# A nanobody against a Tamlana STAS/SEC14 domain-containing protein

An exposed helix with greasy side chains and arginines beside it posed two chemical problems: covering the nonpolar surface and accommodating the nearby positive charge. This was the site on the target, a STAS/SEC14 domain-containing protein from Tamlana. All structures and binding effects here came from computation, and none is an experimental finding.

Target sequence: MKFEDSSIYKELNPEKLVLPFGEFYLTDKFIVAEIYDGEHVDWSKIELLLTKIESFYKKNTKLAYISHRINDYSVNPQIWSHWENTFDFIVASAIVIYKSTTLMNASIEKVFANKSLKRCRSLEEGINWVNNLKEFA

Starting nanobody: QVQLQESGGGLVQAGGSLRLSCAASGSTSSIFLYGWYRQAPGKQRELVAVIDGELSDYADSVKGRFTISRDNAKNTVYLQMDSLRPEDTAVYYCNAKVLRGRVVDYWGQGTQVTVSS

The predicted pose of the binder on its target:
Amino acid sequence: MKFEDSSIYKELNPEKLVLPFGEFYLTDKFIVAEIYDGEHVDWSKIELLLTKIESFYKKNTKLAYISHRINDYSVNPQIWSHWENTFDFIVASAIVIYKSTTLMNASIEKVFANKSLKRCRSLEEGINWVNNLKEFA
Amino acid sequence: QVQLQESGGGLVQAGGSLRLSCAASGSTSSIFLYGWYRQAPGKQRELVAVIDGELSDYADSVKGRFTISRDNAKNTVYLQMDSLRPEDTAVYYCNAKVLRGRVVDYWGQGTQVTVSS
Repeated sequence: MKFEDSSIYKELNPEKLVLPFGEFYLTDKFIVAEIYDGEHVDWSKIELLLTKIESFYKKNTKLAYISHRINDYSVNPQIWSHWENTFDFIVASAIVIYKSTTLMNASIEKVFANKSLKRCRSLEEGINWVNNLKEFA
Repeated sequence: QVQLQESGGGLVQAGGSLRLSCAASGSTSSIFLYGWYRQAPGKQRELVAVIDGELSDYADSVKGRFTISRDNAKNTVYLQMDSLRPEDTAVYYCNAKVLRGRVVDYWGQGTQVTVSS
């Protein structure tokens, strides 16, 4: 189920950012990312995304990133460490998983991450986890 | 170094059950992910089930029929296969992934599962 079709979407009324490789939903505390089918997520795409996101938030805002993996795409797993070394406003991430190949890939990605990264089975689980992060306390 | 040894394959009637075992030895504390794969004649090797320390998941073709589990004390991963079908006939391989600067895969030799009608 796409985030836009969820009951949570209506409650949050997020700002939507459309890029060539995906759709991104900006809230007060977190971003929901839905990458298009068949994409490969590399550093150039992440850099574009994070540059655009900075323009929507006040300086020193801290956010969580929710990767909502409803489509099949690939990710360079080293992005997680590169991201953490380059940007500090994303303090934790969740990956929402619906299939075994996605779980396998997310488990690989987790070993490259130094900040909190949670593998979740539903969007509600991911959002609930983010809302209770100690990094926001 | 990691070595994987599968066992438990064999011939079974459709609707039957088998339990595969994958015993890991060597540097087993460095393993972050186990998987079961299968390869039928003339087909590519496909992922069947995966387990890390927190979650497990399955290929759609086996969901509800197969269960992956692990026994950390024995360094063993299991695949319980229930309601077997002729299309489950394949060589089943155990896989372990280790991080050593990059992801390194270790494979077992495989165990044959044959499901007769």

Numbering runs sequentially along each chain, without an antibody scheme. The target's helical surface comprised S100, T101, L103, M104, S107, I108, V111 and F112, with K99, R119 and R121 alongside. Mutations were all in the binder, and each variant was built on and compared with the reference, the best design up to that point.

## CDR1 and the helix face

F32T scored far below the starting design. Binder F32 had rested against target I108 and V111, and the variant could not be placed reliably on the target. Threonine, small and partly polar, probably covered too little of this patch.

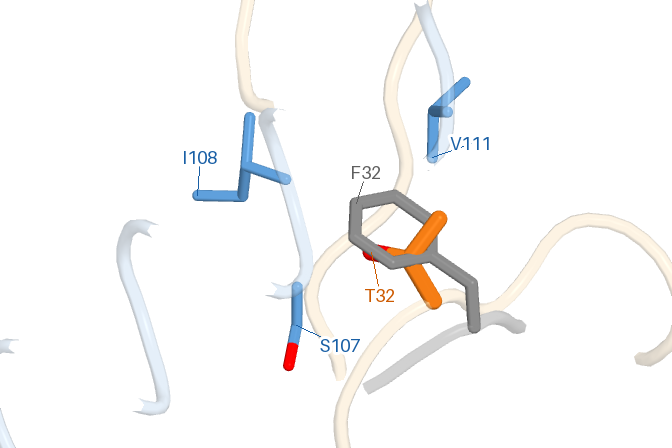
F32T beside target S107, I108 and V111, with the old side chain gray, the new one orange and target residues blue. The close-ups each come from a single predicted structure, whose polar contacts are dashed; the text follows the consensus of the predictions, so the two can differ.

F32D, L33I and D57S together were predicted to weaken binding greatly, and the binding geometry became uncertain. The variant put a charge where the ring had met nonpolar residues, reshaped the leucine lying against target M104 and S107, and removed the acid paired with target R121. Any of these could have contributed.

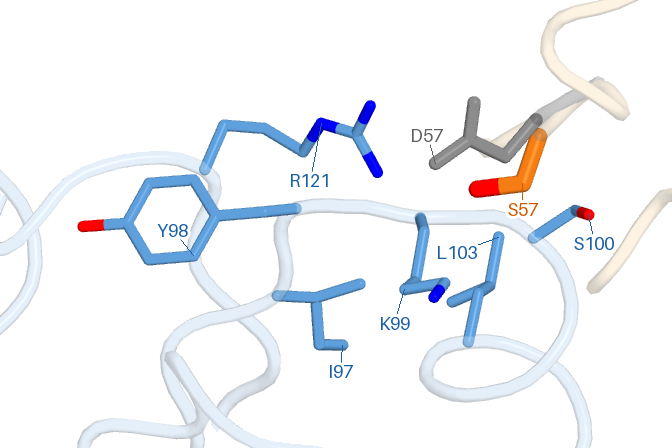
D57S, laid onto the earlier design's pose, near target K99, S100, L103 and R121.

## CDR2 and the start of the helix

The combination of L33F, D57E and Y58H scored below the reference. Glutamate kept the charge that had paired with target R121 but lengthened its reach, phenylalanine added bulk near target M104, and histidine replaced a residue with a backbone hydrogen bond to target S100. Without a dependable model of the complex, the cause stayed unclear.

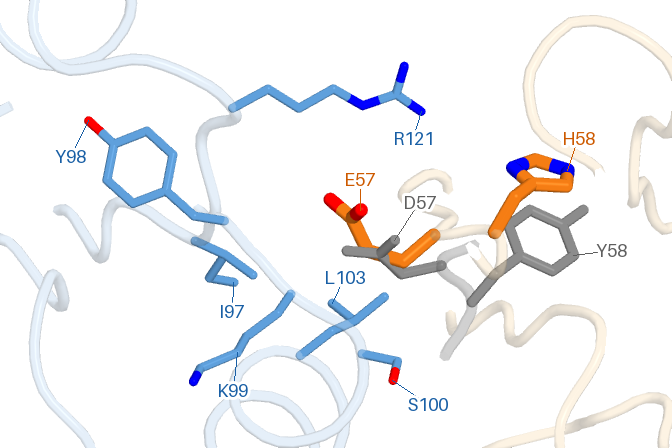
D57E and Y58H near target K99, S100, L103 and R121.

On its own, D57V was predicted to weaken binding sharply, leaving no trustworthy arrangement. The aspartate had touched target K99, S100 and L103 and formed a salt bridge with R121. Valine could supply nonpolar contact but no charge, which suggested that the acid mattered.

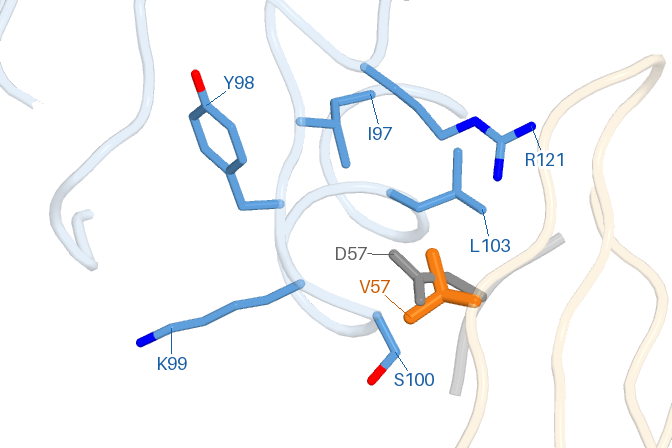
D57V near target K99, S100, L103 and R121.

A variant with V50A, S56N and L99S fell far below the reference and had no clear placement. Binder V50 had covered target S100, L103 and M104, binder L99 had met target V111 and F112, and binder S56 had only grazed the site. Shrinking both hydrophobic side chains was a plausible cause, though the asparagine could not be excluded.

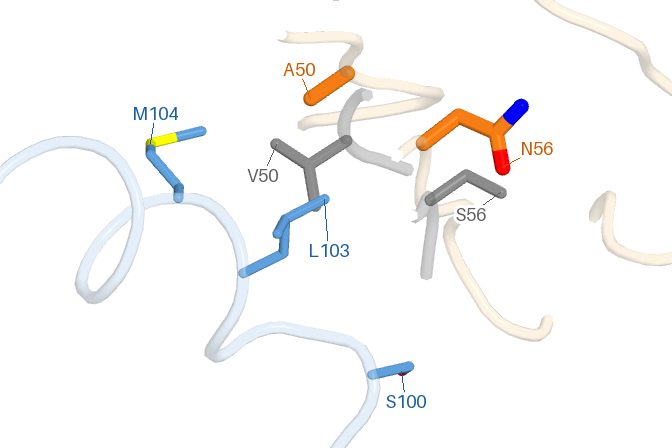
V50A and S56N with target S100, L103 and M104.

Y58L scored above the starting design and became the reference. The tyrosine's backbone hydrogen bond to target S100 gave way to a glancing contact, while binder D57 gained a hydrogen bond to the S100 backbone. The smaller side chain may have let this stretch settle with the aspartate better placed.

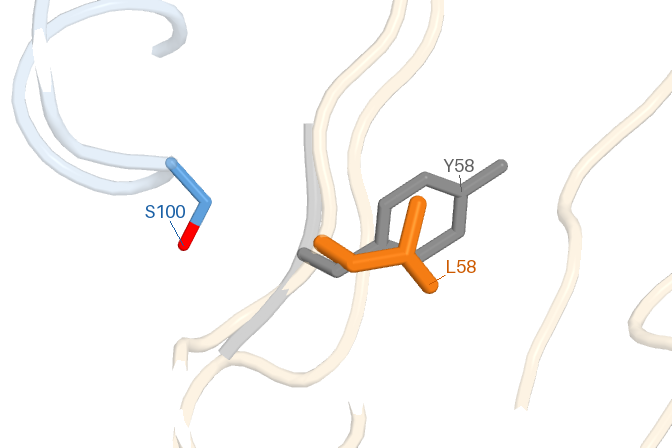
Y58L beside target S100.

Together, F32L, L33N and L99G were predicted to weaken binding severely, and no reliable complex emerged. The original side chains had lain along the target helix from M104 to F112. A smaller hydrophobe, a polar amide and a glycine probably left that surface poorly covered, although their separate effects were unknown.

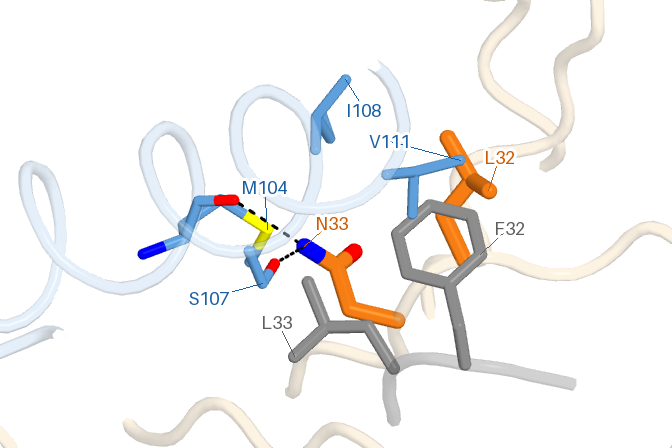
F32L and L33N with target M104, S107, I108 and V111.

## Around the target's arginines

Pairing D52T with G53D was predicted to strengthen binding, and both were carried forward. Binder D52 had hydrogen-bonded to target S107 and formed a salt bridge with R119. Now T52 leaned against R119, and D53, replacing a glycine without steady contact, supplied the salt bridge. Binder L55 also reached target R121, while binder V50, D57 and L99 lost contact with target M104, L103 and F112, respectively. Moving the acid may have improved the charge pairing, but neither mutation was tested alone.

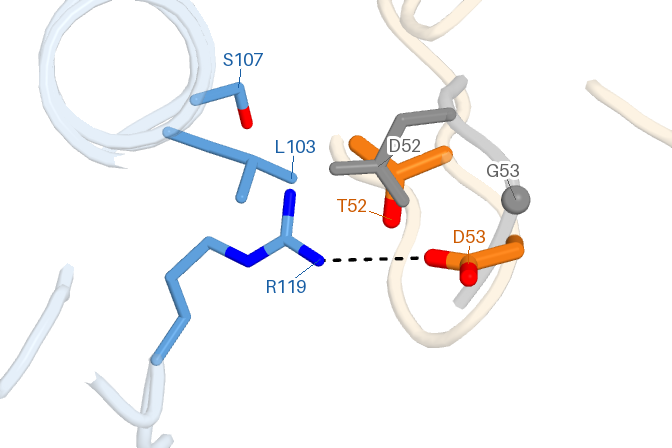
D52T and G53D with target L103, S107 and R119.

S56T scored far below this new reference. The serine by then made a backbone hydrogen bond to target R121, whereas threonine only brushed L103 and R121. Binder L33 also lost target S107, and new contacts from binder T52 to target L103 and binder E54 to target R119 did not compensate. Threonine's branch may have disturbed the local backbone.

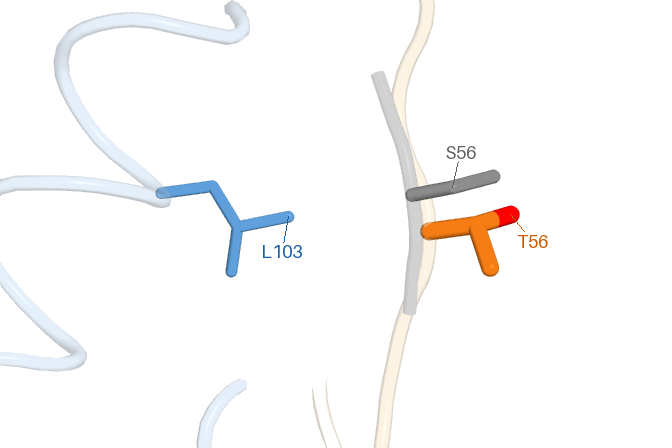
S56T beside target L103.

## The loops along the helix

With L33V, R102G and V103I, the design scored above the reference and replaced it. Binder V33 kept the leucine's contacts with target M104 and S107, and binder Y37 and V50 closed onto M104. In CDR3, I103 lay against target I108, V111 and F112, where valine had only skimmed I108 and F112. Binder position 102 made no steady contact either way. Fuller coverage of the helix probably helped, but the gain belonged to the set.

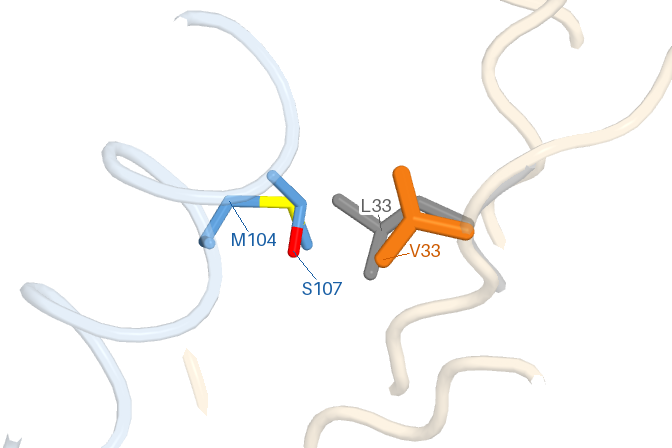
L33V with target M104 and S107.

V33F, T52S and L99Y in combination were predicted to weaken binding markedly. Binder F33 met target L103 and M104 but left S107, and binder Y99 moved from target V111 to I108 and F112. Binder S52 hydrogen-bonded to target S107 and R119, and D57 gained a hydrogen bond to S100. In the framework, however, Y37 lost target M104 and L47 lost S100 and T101. The larger rings may have propped the framework away from the helix.

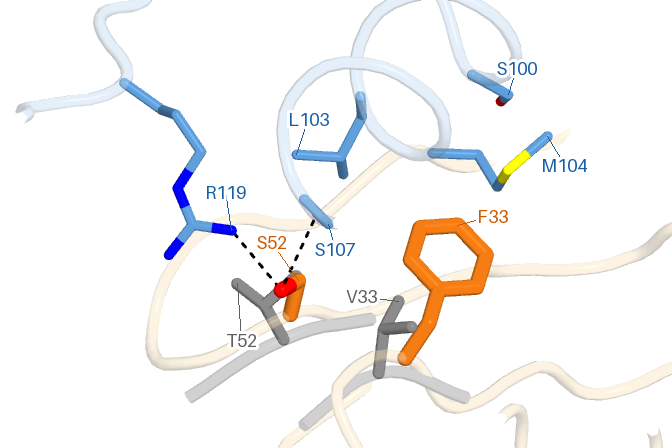
V33F and T52S with target S100, L103, M104, S107 and R119.

Adding T52D and V98R gave a variant that scored below the reference. The aspartate regained its hydrogen bond to target S107 and salt bridge with R119, and binder position 98 had no steady contact before or after, so the contacts did not explain the decline. Crowding of acids at binder positions 52 to 54, or an indirect effect of the arginine, was possible.

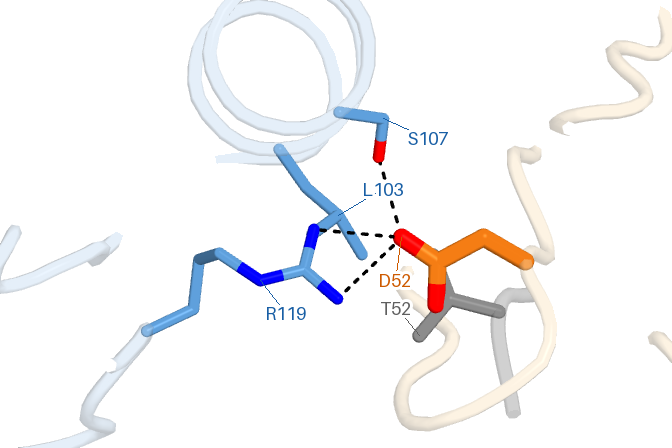
T52D with target L103, S107 and R119.

L55W with D57L scored far below the reference, with no credible bound arrangement. Tryptophan added bulk where binder L55 had fitted against target L103 and R119. Leucine at 57 could make neither the hydrogen bond to the target S100 backbone nor the salt bridge with R121, a loss consistent with D57V.

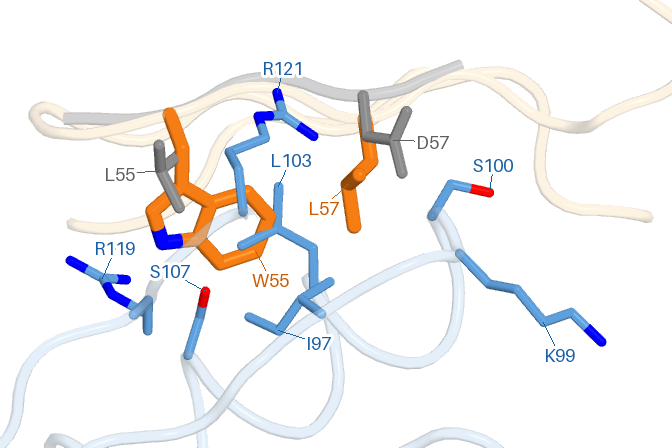
D57L and L55W, laid onto the earlier design's pose, near target S100, L103, R119 and R121.

L99I left predicted binding about unchanged, and the reference kept its leucine. Both side chains touched target V111, suggesting that either aliphatic shape could serve.

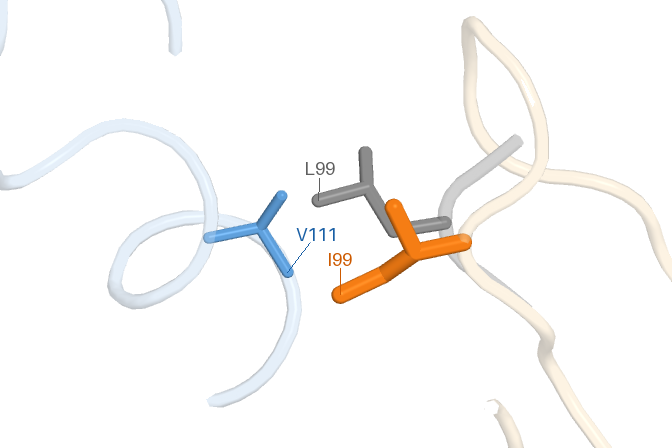
L99I beside target V111.

## The pocket near M104 and the CDR2 edge

D57P was predicted to weaken binding greatly, and its placement was uncertain. Proline removed the carboxylate that had engaged target R121 and the S100 backbone, and it also restricted the binder's backbone. As with valine, losing the acid was a likely cause.

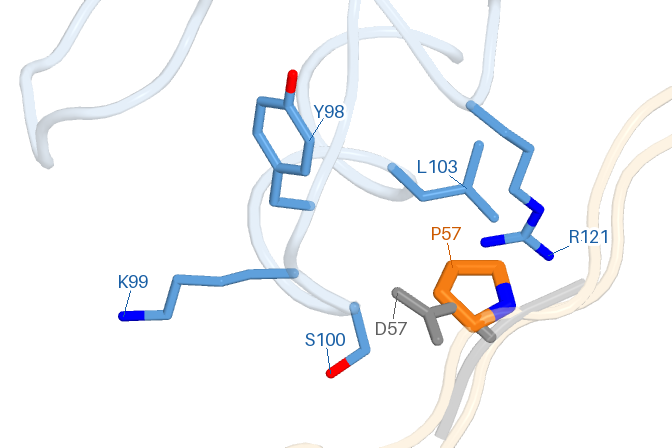
D57P, laid onto the earlier design's pose, near target K99, S100, L103 and R121.

The pair G35R and L99K scored far below the reference and yielded no dependable complex. Binder G35 had sat just within reach of target M104, and binder L99 against target V111. Both replacements brought long, positive side chains to nonpolar surface, probably a poor match in size and charge.

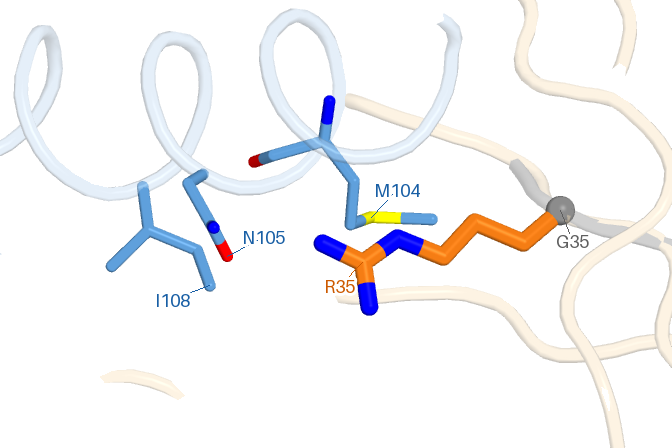
G35R, laid onto the earlier design's pose, near target M104, N105 and I108.

S56T combined with L58P was predicted to weaken binding. Threonine again lost the backbone hydrogen bond to target R121, while proline, like leucine, only grazed target S100. The earlier result for S56T alone pointed to the threonine as the likelier cause.

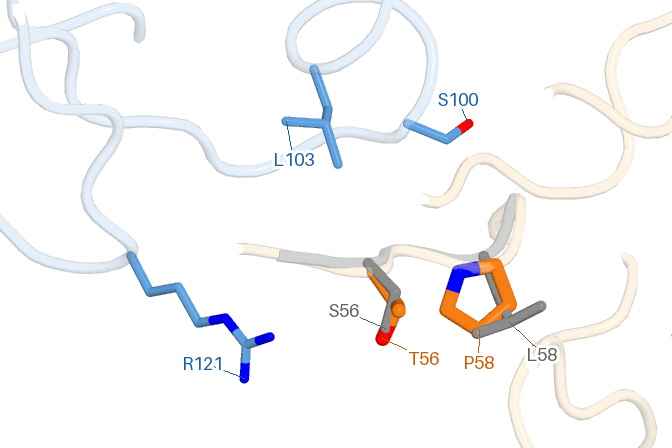
S56T and L58P with target S100, L103 and R121.

## The whole interface

The best design carried L33V, D52T, G53D, Y58L, R102G and V103I. It scored far above the start, and its interface was predicted with confidence.

Final nanobody: QVQLQESGGGLVQAGGSLRLSCAASGSTSSIFVYGWYRQAPGKQRELVAVITDELSDLADSVKGRFTISRDNAKNTVYLQMDSLRPEDTAVYYCNAKVLRGGIVDYWGQGTQVTVSS

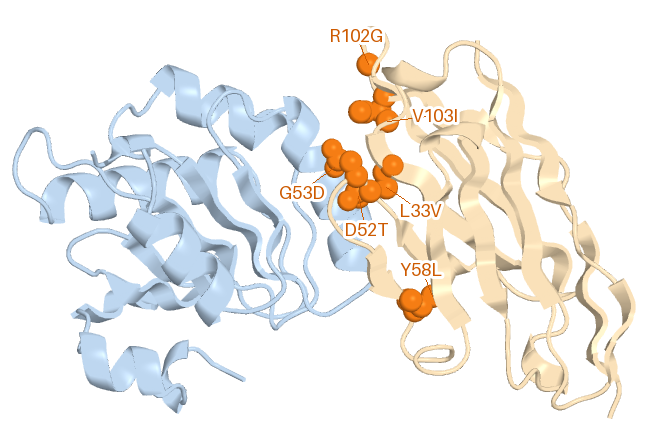
The final complex, with the target pale blue, the binder pale orange and side chains that differ from the start as orange spheres.

The predictions favored close hydrophobic cover along the helix. At the target's I108, V111 and F112 patch, that meant aromatic F32, leucine or isoleucine at binder position 99, and binder I103. Around target M104, it meant compact V33 and V50 with framework Y37 and L47, while binder K97 also lay against M104 and I108.

Beside the helix, the predictions favored acids at binder positions 53 and 54 for target R119, flanked by T52 and L55. Aspartate at 57 served target R121 and the S100 backbone, with serine at 56 and leucine rather than tyrosine at 58.

The clearest changes to avoid, each unfavorable alone in the predictions, were threonine at 32 or 56 and valine or proline at 57. Evidence from combined mutations also argued, less firmly, against bulky rings at 33 and against charged or very small replacements for the residues covering the helix.